# Refining a minibinder against a Fels-1 Propage domain-containing protein

The binder covers a surface built mostly from loops and helices on the Fels-1 Propage domain-containing protein of Defluviicoccus vanus. One loop presents an aspartate, a proline and a phenylalanine in a row, while other parts of the site offer nonpolar patches and positively charged side chains.

Target sequence: MREMRLHNVRSAGGAYLLVLLASVIAGPASAAKPSVYYPVDRVICDRKAWVCYDPFGASVPLTKAHLGNQAANLLQQRMTNAGKAWNPNHFVLSNGIECFVAKKVCFVSAGSEEVDPEATKQLFGNR

Starting minibinder, 91 residues: QKIFYKKIKFILEQLDELGDKLFKLIDKAINDDDDDDDEIAKYFFLYRMYKHVELMLEFLLKDIDDDDFDEEDYEYAQEAFEEFEEELLKQ

A model of the two together, with the target as the first chain:
């Protein structure tokens, strides 16, 4: 809860924040943000699928940290509902990139043999 | 590498002991007539941290067996274990 309360810096500097919001007209590429992004090394987040991944697959803690409580709760529910059928070893991102945990590789699209070098490096590192 | 195999096995033993503590907290929270949904949700979040650390360590053991071990993956998993340990011990 502290992050949400402290994130509201407006209480401390509203007039300056209005000036910054005016520059937001030039700034928030957030309206054009890609659905798949790399918040930190070893992590891929997907705004459309509402899941974050590390080198070992979908992660509820990372999903909570980067996408919020609702995303984390939905992911947890999906994992619980799937039970033993949950496959941590394989996932497809909303932009079509297909990743395999055991192979430590991401491909440009599902069924492709062409490696996506950026996603592979971001998630699995230099191997 | 033999030294990392022993280190991972040791962390798995520590994880199992912490898991026992977590399961006792979950059992207590479920069996209480107290309607503290926030407490129950917190323990289930910790359960998912626990399961993900367990998965990491099991994959690392497999990586060693497959001669595909990466020390940076180990360091990442060790940090995840320490984060889980820290959060659980706050309880």
């Amino acid at each position: 809860m502290r992050e949400m309360r402290l994130h509201n810096v407006r209480s401390a500097g509203g007039a300056y924040l209005l000036v910054l919001l005016a520059s937001v007209i030039a700034g928030p590429a957030s309206a054009a943000k890609p659905s798949v992004y790399y918040p930190v090394d070893r992590v891929i987040c997907d705004r459309k699928a509402w899941v974050c991944y590390d080198p070992f697959g979908a992660s509820v803690p990372l999903t909570k940290a980067h996408l919020g409580n609702q995303a984390a709760n939905l992911l947890q529910q999906r994992m619980t509902n799937a039970g033993k059928a949950w496959n941590p070893n394989h996932f497809v991102l909303s932009n079509g990139i297909e990743c395999f945990v055991a192979k430590k590789v991401c491909f440009v699209s599902a069924g492709s043999e062409e490696v996506d070098p950026e996603a592979t490096k971001q998630l699995f590192g230099n191997r | 590498q033999k030294i990392f195999y022993k280190k991972i096995k040791f962390i798995l033993e520590q994880l199992d002991e912490l898991g026992d503590k977590l399961f006792k907290l979950i059992d207590k929270a479920i069996n209480d007539d107290d309607d503290d949904d926030d407490e129950i949700a917190k323990y289930f979040f910790l359960y998912r941290m626990y399961k993900h650390v367990e998965l990491m360590l099991e994959f690392l053991l497999k990586d060693i067996d497959d001669d595909d071990f990466d020390e940076e993956d180990y360091e990442y998993a060790q940090e995840a274990f320490e984060e889980f340990e820290e959060e659980l011990l706050k309880q």

All structures and effects of sequence changes here are inferred by computation, not measured.

The binder meets the target with helix 2, helix 3 and the loop between them. Each round makes one or more replacements in the current lead, the best design so far, which at first is the starting sequence.

## Round 1: Y76H

Binder Y76, in helix 3, hydrogen-bonds to target D54 and rests against D54, P55 and F56. In the computational model, does Y76H tighten or loosen the complex?

Prediction: It loosens the complex greatly, and Y76 stays. The variant has no reliable placement on the target. Histidine may be too small to fill the space that tyrosine occupies.

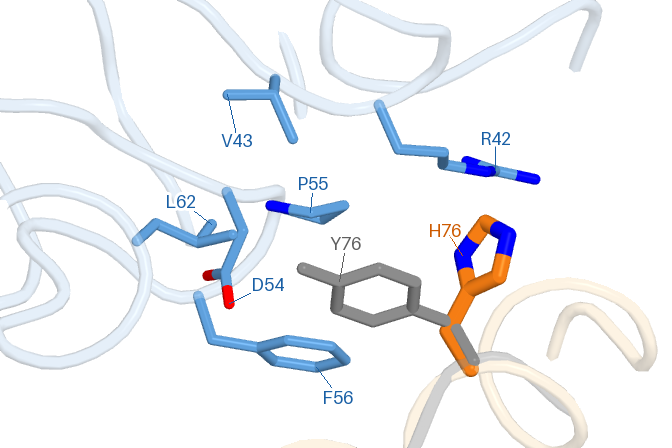
Y76H overlaid on the earlier pose, with the old side chain gray, the new one orange and target residues, including D54, P55 and F56, blue. The close-ups each come from a single predicted structure, whose polar contacts are dashed; the description keeps to bonds found in a majority of the models.

## Round 2: D63K/D70E

Binder D63, in helix 2, forms a salt bridge with target K104, while binder D70, in the loop, lies against target R127 and pairs with its charge. How does predicted binding shift, if at all, with D63K/D70E?

Prediction: It hardly shifts, and the pair is not kept. Neither new residue holds a steady contact with the target. The binder also sits differently, so the tie does not show that the salt bridges are dispensable in the original arrangement.

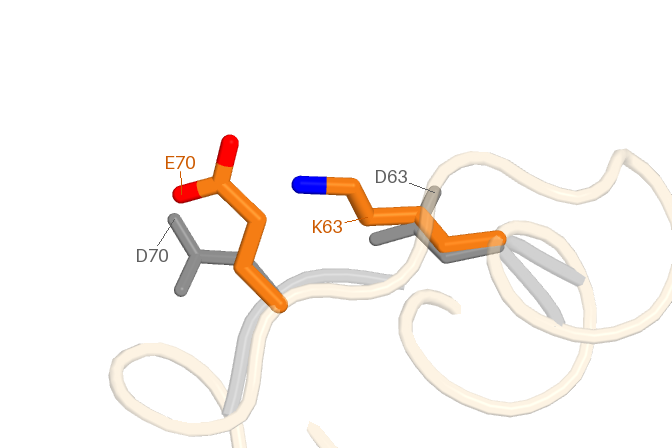
D63K/D70E with the old binder overlaid on the new pose and no target residue near enough to draw.

## Round 3: E87L

Binder E87, in helix 3, has no lasting contact with the target. Is the E87L variant expected to be a stronger or weaker binder than the current lead?

Prediction: Much weaker, so E87 remains. No dependable bound arrangement emerges, and the contacts do not explain why.

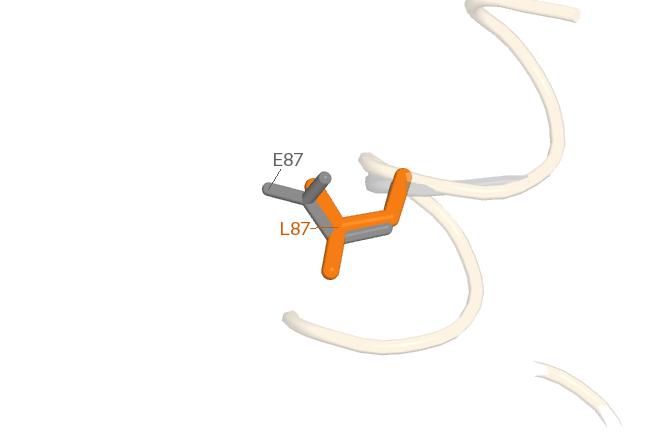
E87L overlaid on the earlier pose, with no target residue near enough to draw.

## Round 4: D73S

Binder D73, in helix 3, forms salt bridges with target R42 and R127 and touches F56. Does D73S strengthen or weaken the modelled complex?

Prediction: It weakens it sharply and is discarded. The binder's position becomes uncertain. Serine is short and neutral, so the likely cost is the loss of a negative charge shared by two target arginines.

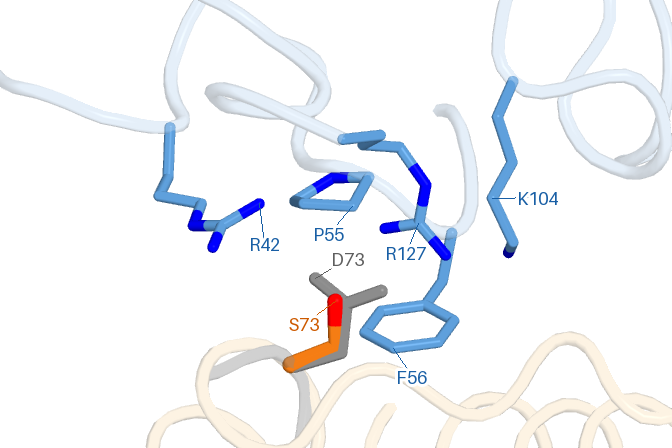
D73S overlaid on the earlier pose, near target R42, F56 and R127.

## Round 5: Y76D

Binder Y76 lies along target D54, P55 and F56, with a hydrogen bond to D54. In the model, does Y76D tighten or loosen the complex?

Prediction: It loosens the complex greatly, and the current lead stands. The variant cannot be placed with confidence. Like histidine, aspartate lacks tyrosine's reach, and its charge may also repel target D54.

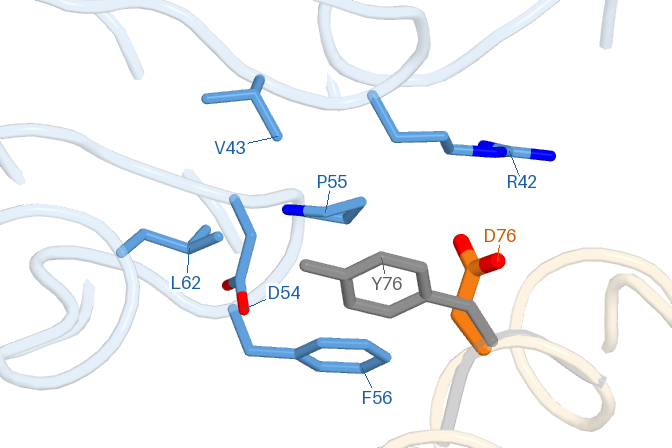
Y76D overlaid on the earlier pose, near target D54, P55 and F56.

## Round 6: R48H

Binder R48, in helix 2, leans on target V60, Q76 and M79 and hydrogen-bonds to T80. Which way, if any, does computed binding move with R48H?

Prediction: It moves upward, and R48H joins the current lead. H48 still meets target V60, Q76 and M79 but gives up the bond to T80, while binder F44 now reaches target Q76. The compact ring may let this part of the helix settle more snugly.

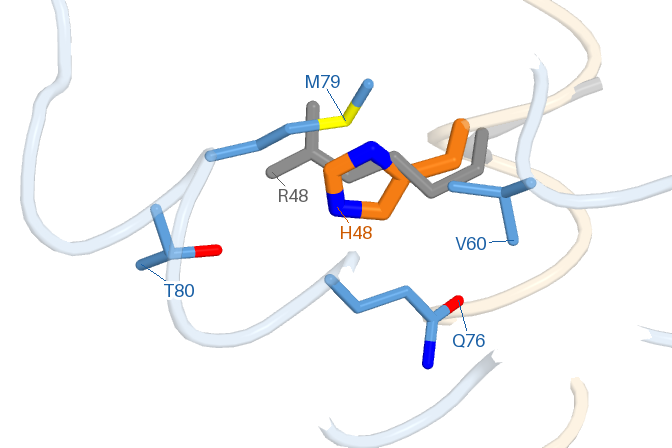
R48H with target V60, Q76, M79 and T80.

## Round 7: E83D

Binder E83, in helix 3, makes no persistent target contact. Is the E83D variant predicted to bind more strongly or more weakly than the current lead?

Prediction: Neither; it is about on par and is not adopted. D83 also stays clear of the target, so shortening the side chain while keeping its charge probably matters little.

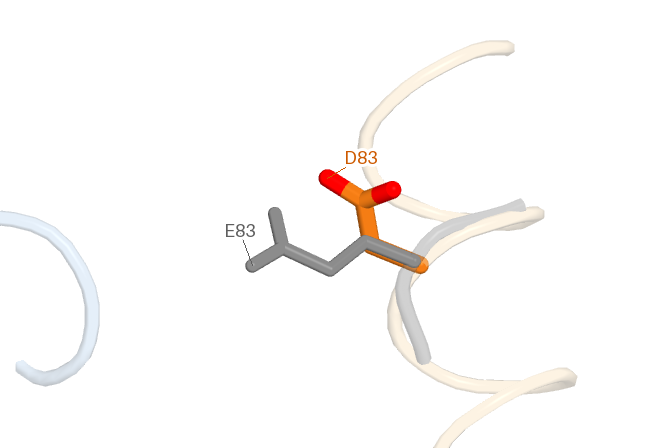
E83D, with no target residue close enough to show.

## Round 8: L55N

Binder L55, in helix 2, sits against target P88. Does L55N strengthen or weaken the computed complex?

Prediction: It strengthens it greatly and is carried forward with R48H. N55 keeps the contact with target P88 and adds a hydrogen bond to the backbone of target F56. Asparagine is close to leucine in size, and its amide probably helps by satisfying a backbone group that leucine cannot.

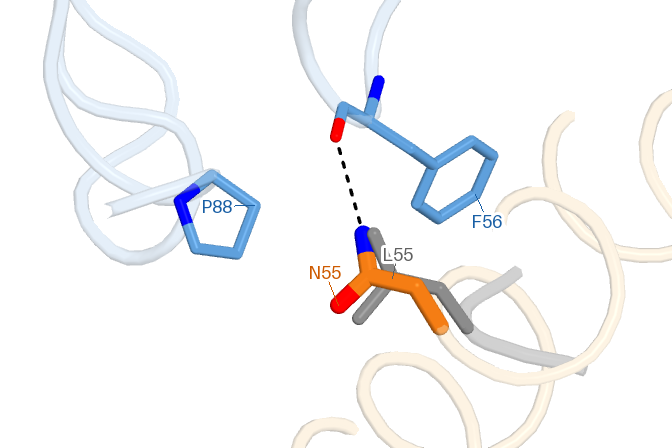
L55N with target F56 and P88.

## Round 9: H52Y

Binder H52, in helix 2, hydrogen-bonds to target D54 and nestles against D54, F56 and S59. Does H52Y tighten or loosen the modelled complex?

Prediction: It loosens the complex severely, so H52 is retained. No trustworthy pose is found. Tyrosine is probably too long to fit here while preserving the bond to target D54.

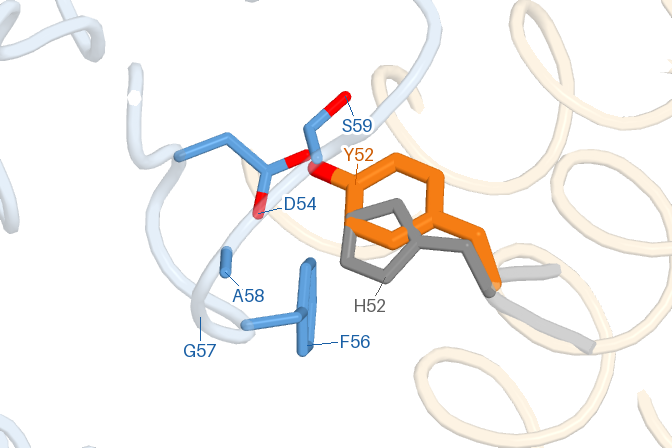
H52Y overlaid on the earlier pose, near target D54, F56 and S59.

## Round 10: F69I/E72R

Binder F69, in the loop, only grazes target R127, and binder E72, in helix 3, forms a salt bridge with target R42. How does predicted binding shift, if at all, with F69I/E72R?

Prediction: It shifts upward, and both replacements enter the current lead. I69 has no stable target contact, R72 just brushes target R42, and binder D73 no longer touches target F56. These losses do not explain the gain, and neither replacement can be credited alone.

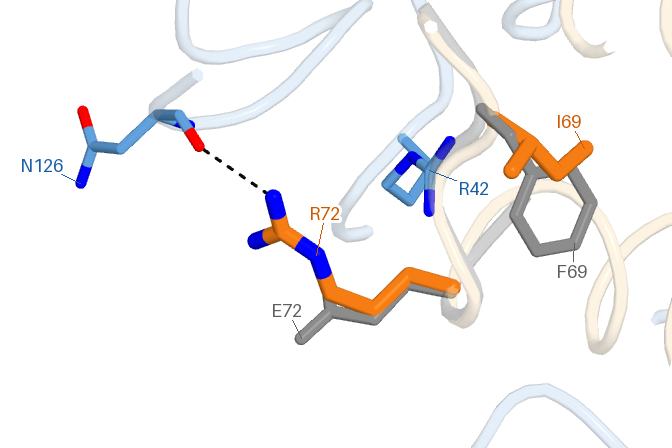
F69I/E72R with target R42 and N126.

## Round 11: H52Y

In the updated lead, binder H52 still bonds to target D54 and touches F56 and S59. Is the H52Y variant expected to be a stronger or weaker binder in this setting?

Prediction: Far weaker, and it is set aside. The placement is again unreliable, which suggests a local problem of fit that the changes at binder positions 69 and 72 do not relieve.

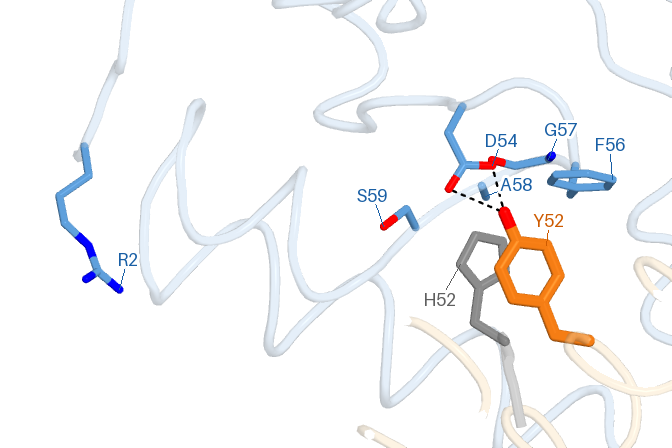
H52Y with target residues including D54, F56 and S59.

## Round 12: Y76H

Binder Y76 still bonds to target D54 and covers D54, P55 and F56. With R48H/L55N/F69I/E72R in place, does Y76H strengthen or weaken the modelled complex?

Prediction: It weakens it greatly, and Y76 stays. H76 keeps the hydrogen bond and the packing with target D54 and F56, but misses P55. Binder D70 gains a salt bridge with target R42, and binder D73 touches target F56 again, without making up the loss. A hydrogen bond alone seems insufficient here, and tyrosine's fuller coverage probably matters.

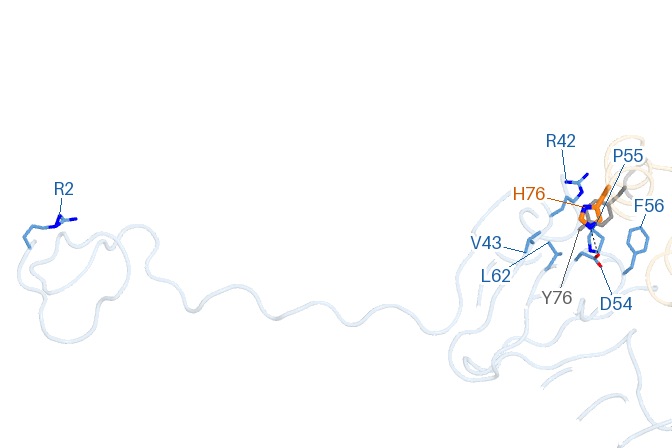
Y76H with target residues including R42, D54, P55 and F56.

## Round 13: N55P

Binder N55 hydrogen-bonds to the backbone of target F56 and rests on P88. In the model, does N55P tighten or loosen the complex?

Prediction: It loosens the complex drastically and is dropped. The variant finds no convincing position on the target. Proline cannot make the amide's hydrogen bond and probably distorts helix 2 as well.

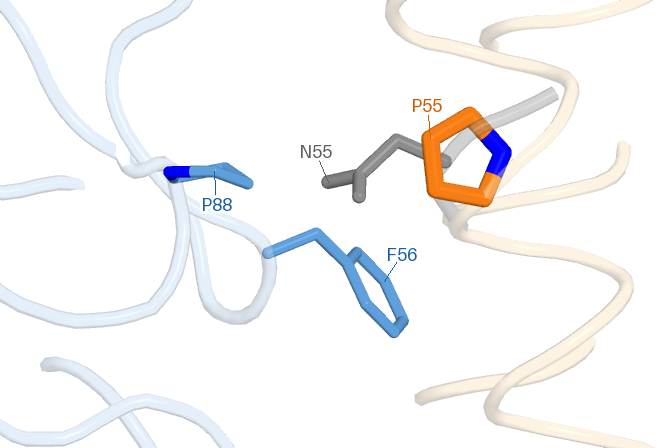
N55P with target F56 and P88.

## Round 14: E83D

Binder E83 still has no steady partner on the target. Does computed binding shift when E83D is made in the current lead?

Prediction: It stays about level, and E83 is kept. D83 gains no partner either, consistent with a conservative change outside the interface.

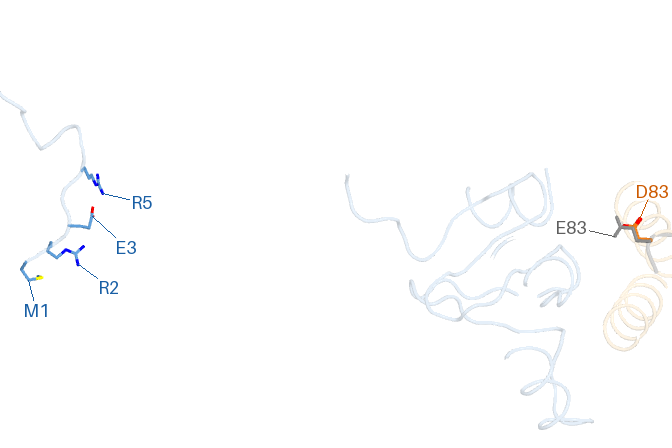
E83D with target M1, R2, E3 and R5.

## Round 15: R72H

Binder R72 makes only glancing contact with target R42. Is the R72H variant predicted to be a stronger or weaker binder than the current lead?

Prediction: Neither; it is roughly equal, so R72 remains. H72 settles against target R42 with no clear benefit, suggesting that this position does not specifically need arginine.

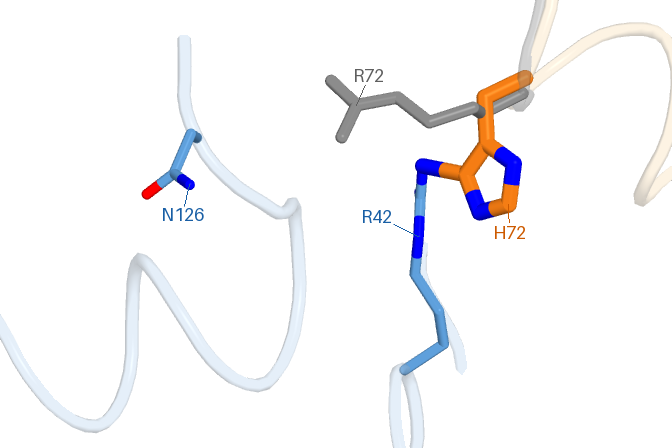
R72H with target R42 and N126.

## Round 16: E82W

Binder E82, in helix 3, has no sustained contact with the target. Does E82W strengthen or weaken the computed complex?

Prediction: It does neither appreciably and is not carried forward. W82 finds no steady contact, so its large ring probably has nothing to bury itself against.

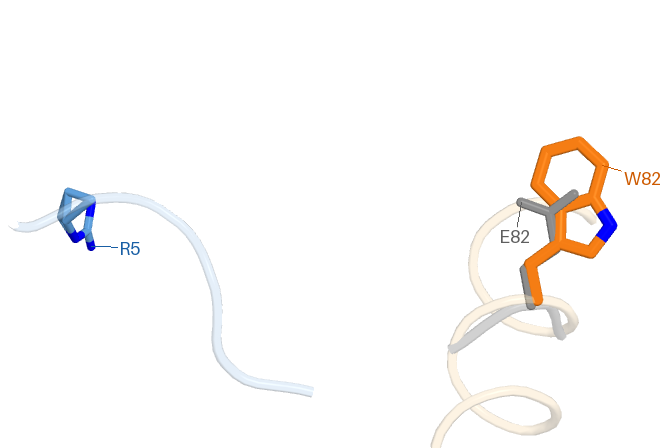
E82W with target R5.

## Round 17: E82D

Binder E82 lies outside the interface, and aspartate would keep its charge on a shorter side chain. In the model, does E82D tighten or loosen the complex?

Prediction: Neither; the modelled complex is essentially unchanged, and the current lead stands. D82 also lacks a lasting target contact, which may be why this position accepts such different residues.

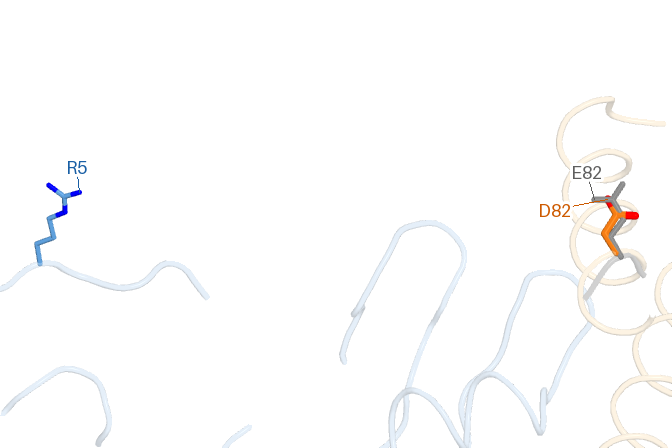
E82D with target R5.

## The final design: R48H/L55N/F69I/E72R

The best design overall has a confidently modelled interface and is predicted to bind far better than the start.

Final sequence: QKIFYKKIKFILEQLDELGDKLFKLIDKAINDDDDDDDEIAKYFFLYHMYKHVENMLEFLLKDIDDDDIDERDYEYAQEAFEEFEEELLKQ

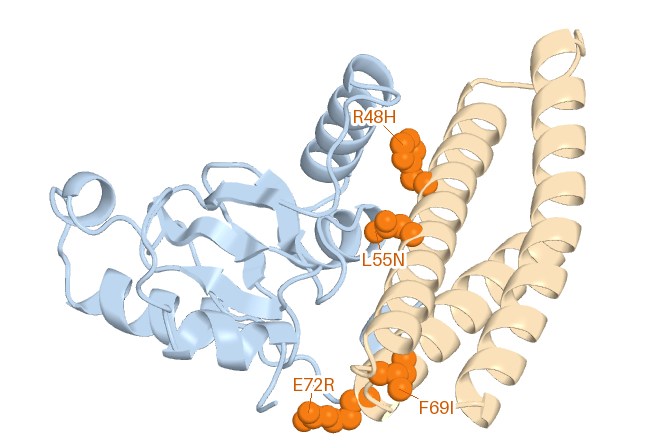
The whole final complex, with the target pale blue, the binder pale orange and the side chains of R48H/L55N/F69I/E72R as orange spheres.

## What this target wants from a binder

The predictions favor a close fit to the target loop from D54 to F56. That means histidine at binder position 52 and tyrosine at 76, both bonded to target D54, and asparagine at binder position 55, bonded to the backbone of target F56. Binder M56, F59 and L60 add nonpolar packing around that phenylalanine, though they were never varied.

Against the target's helices, the predictions prefer histidine to arginine at binder position 48, alongside binder F44 and F45. They also favor aspartate at binder position 73, paired with target R42 and R127. Binder D63, D68 and D70 supply further salt bridges of less certain value. Binder position 72 does about equally well with arginine or histidine, and positions 82 and 83 tolerate the replacements tried.

The predictions argue against tyrosine at binder position 52, proline at 55, serine at 73, and histidine or aspartate at 76. They also disfavor leucine at 87, a warning that a position without target contacts is not always free to change.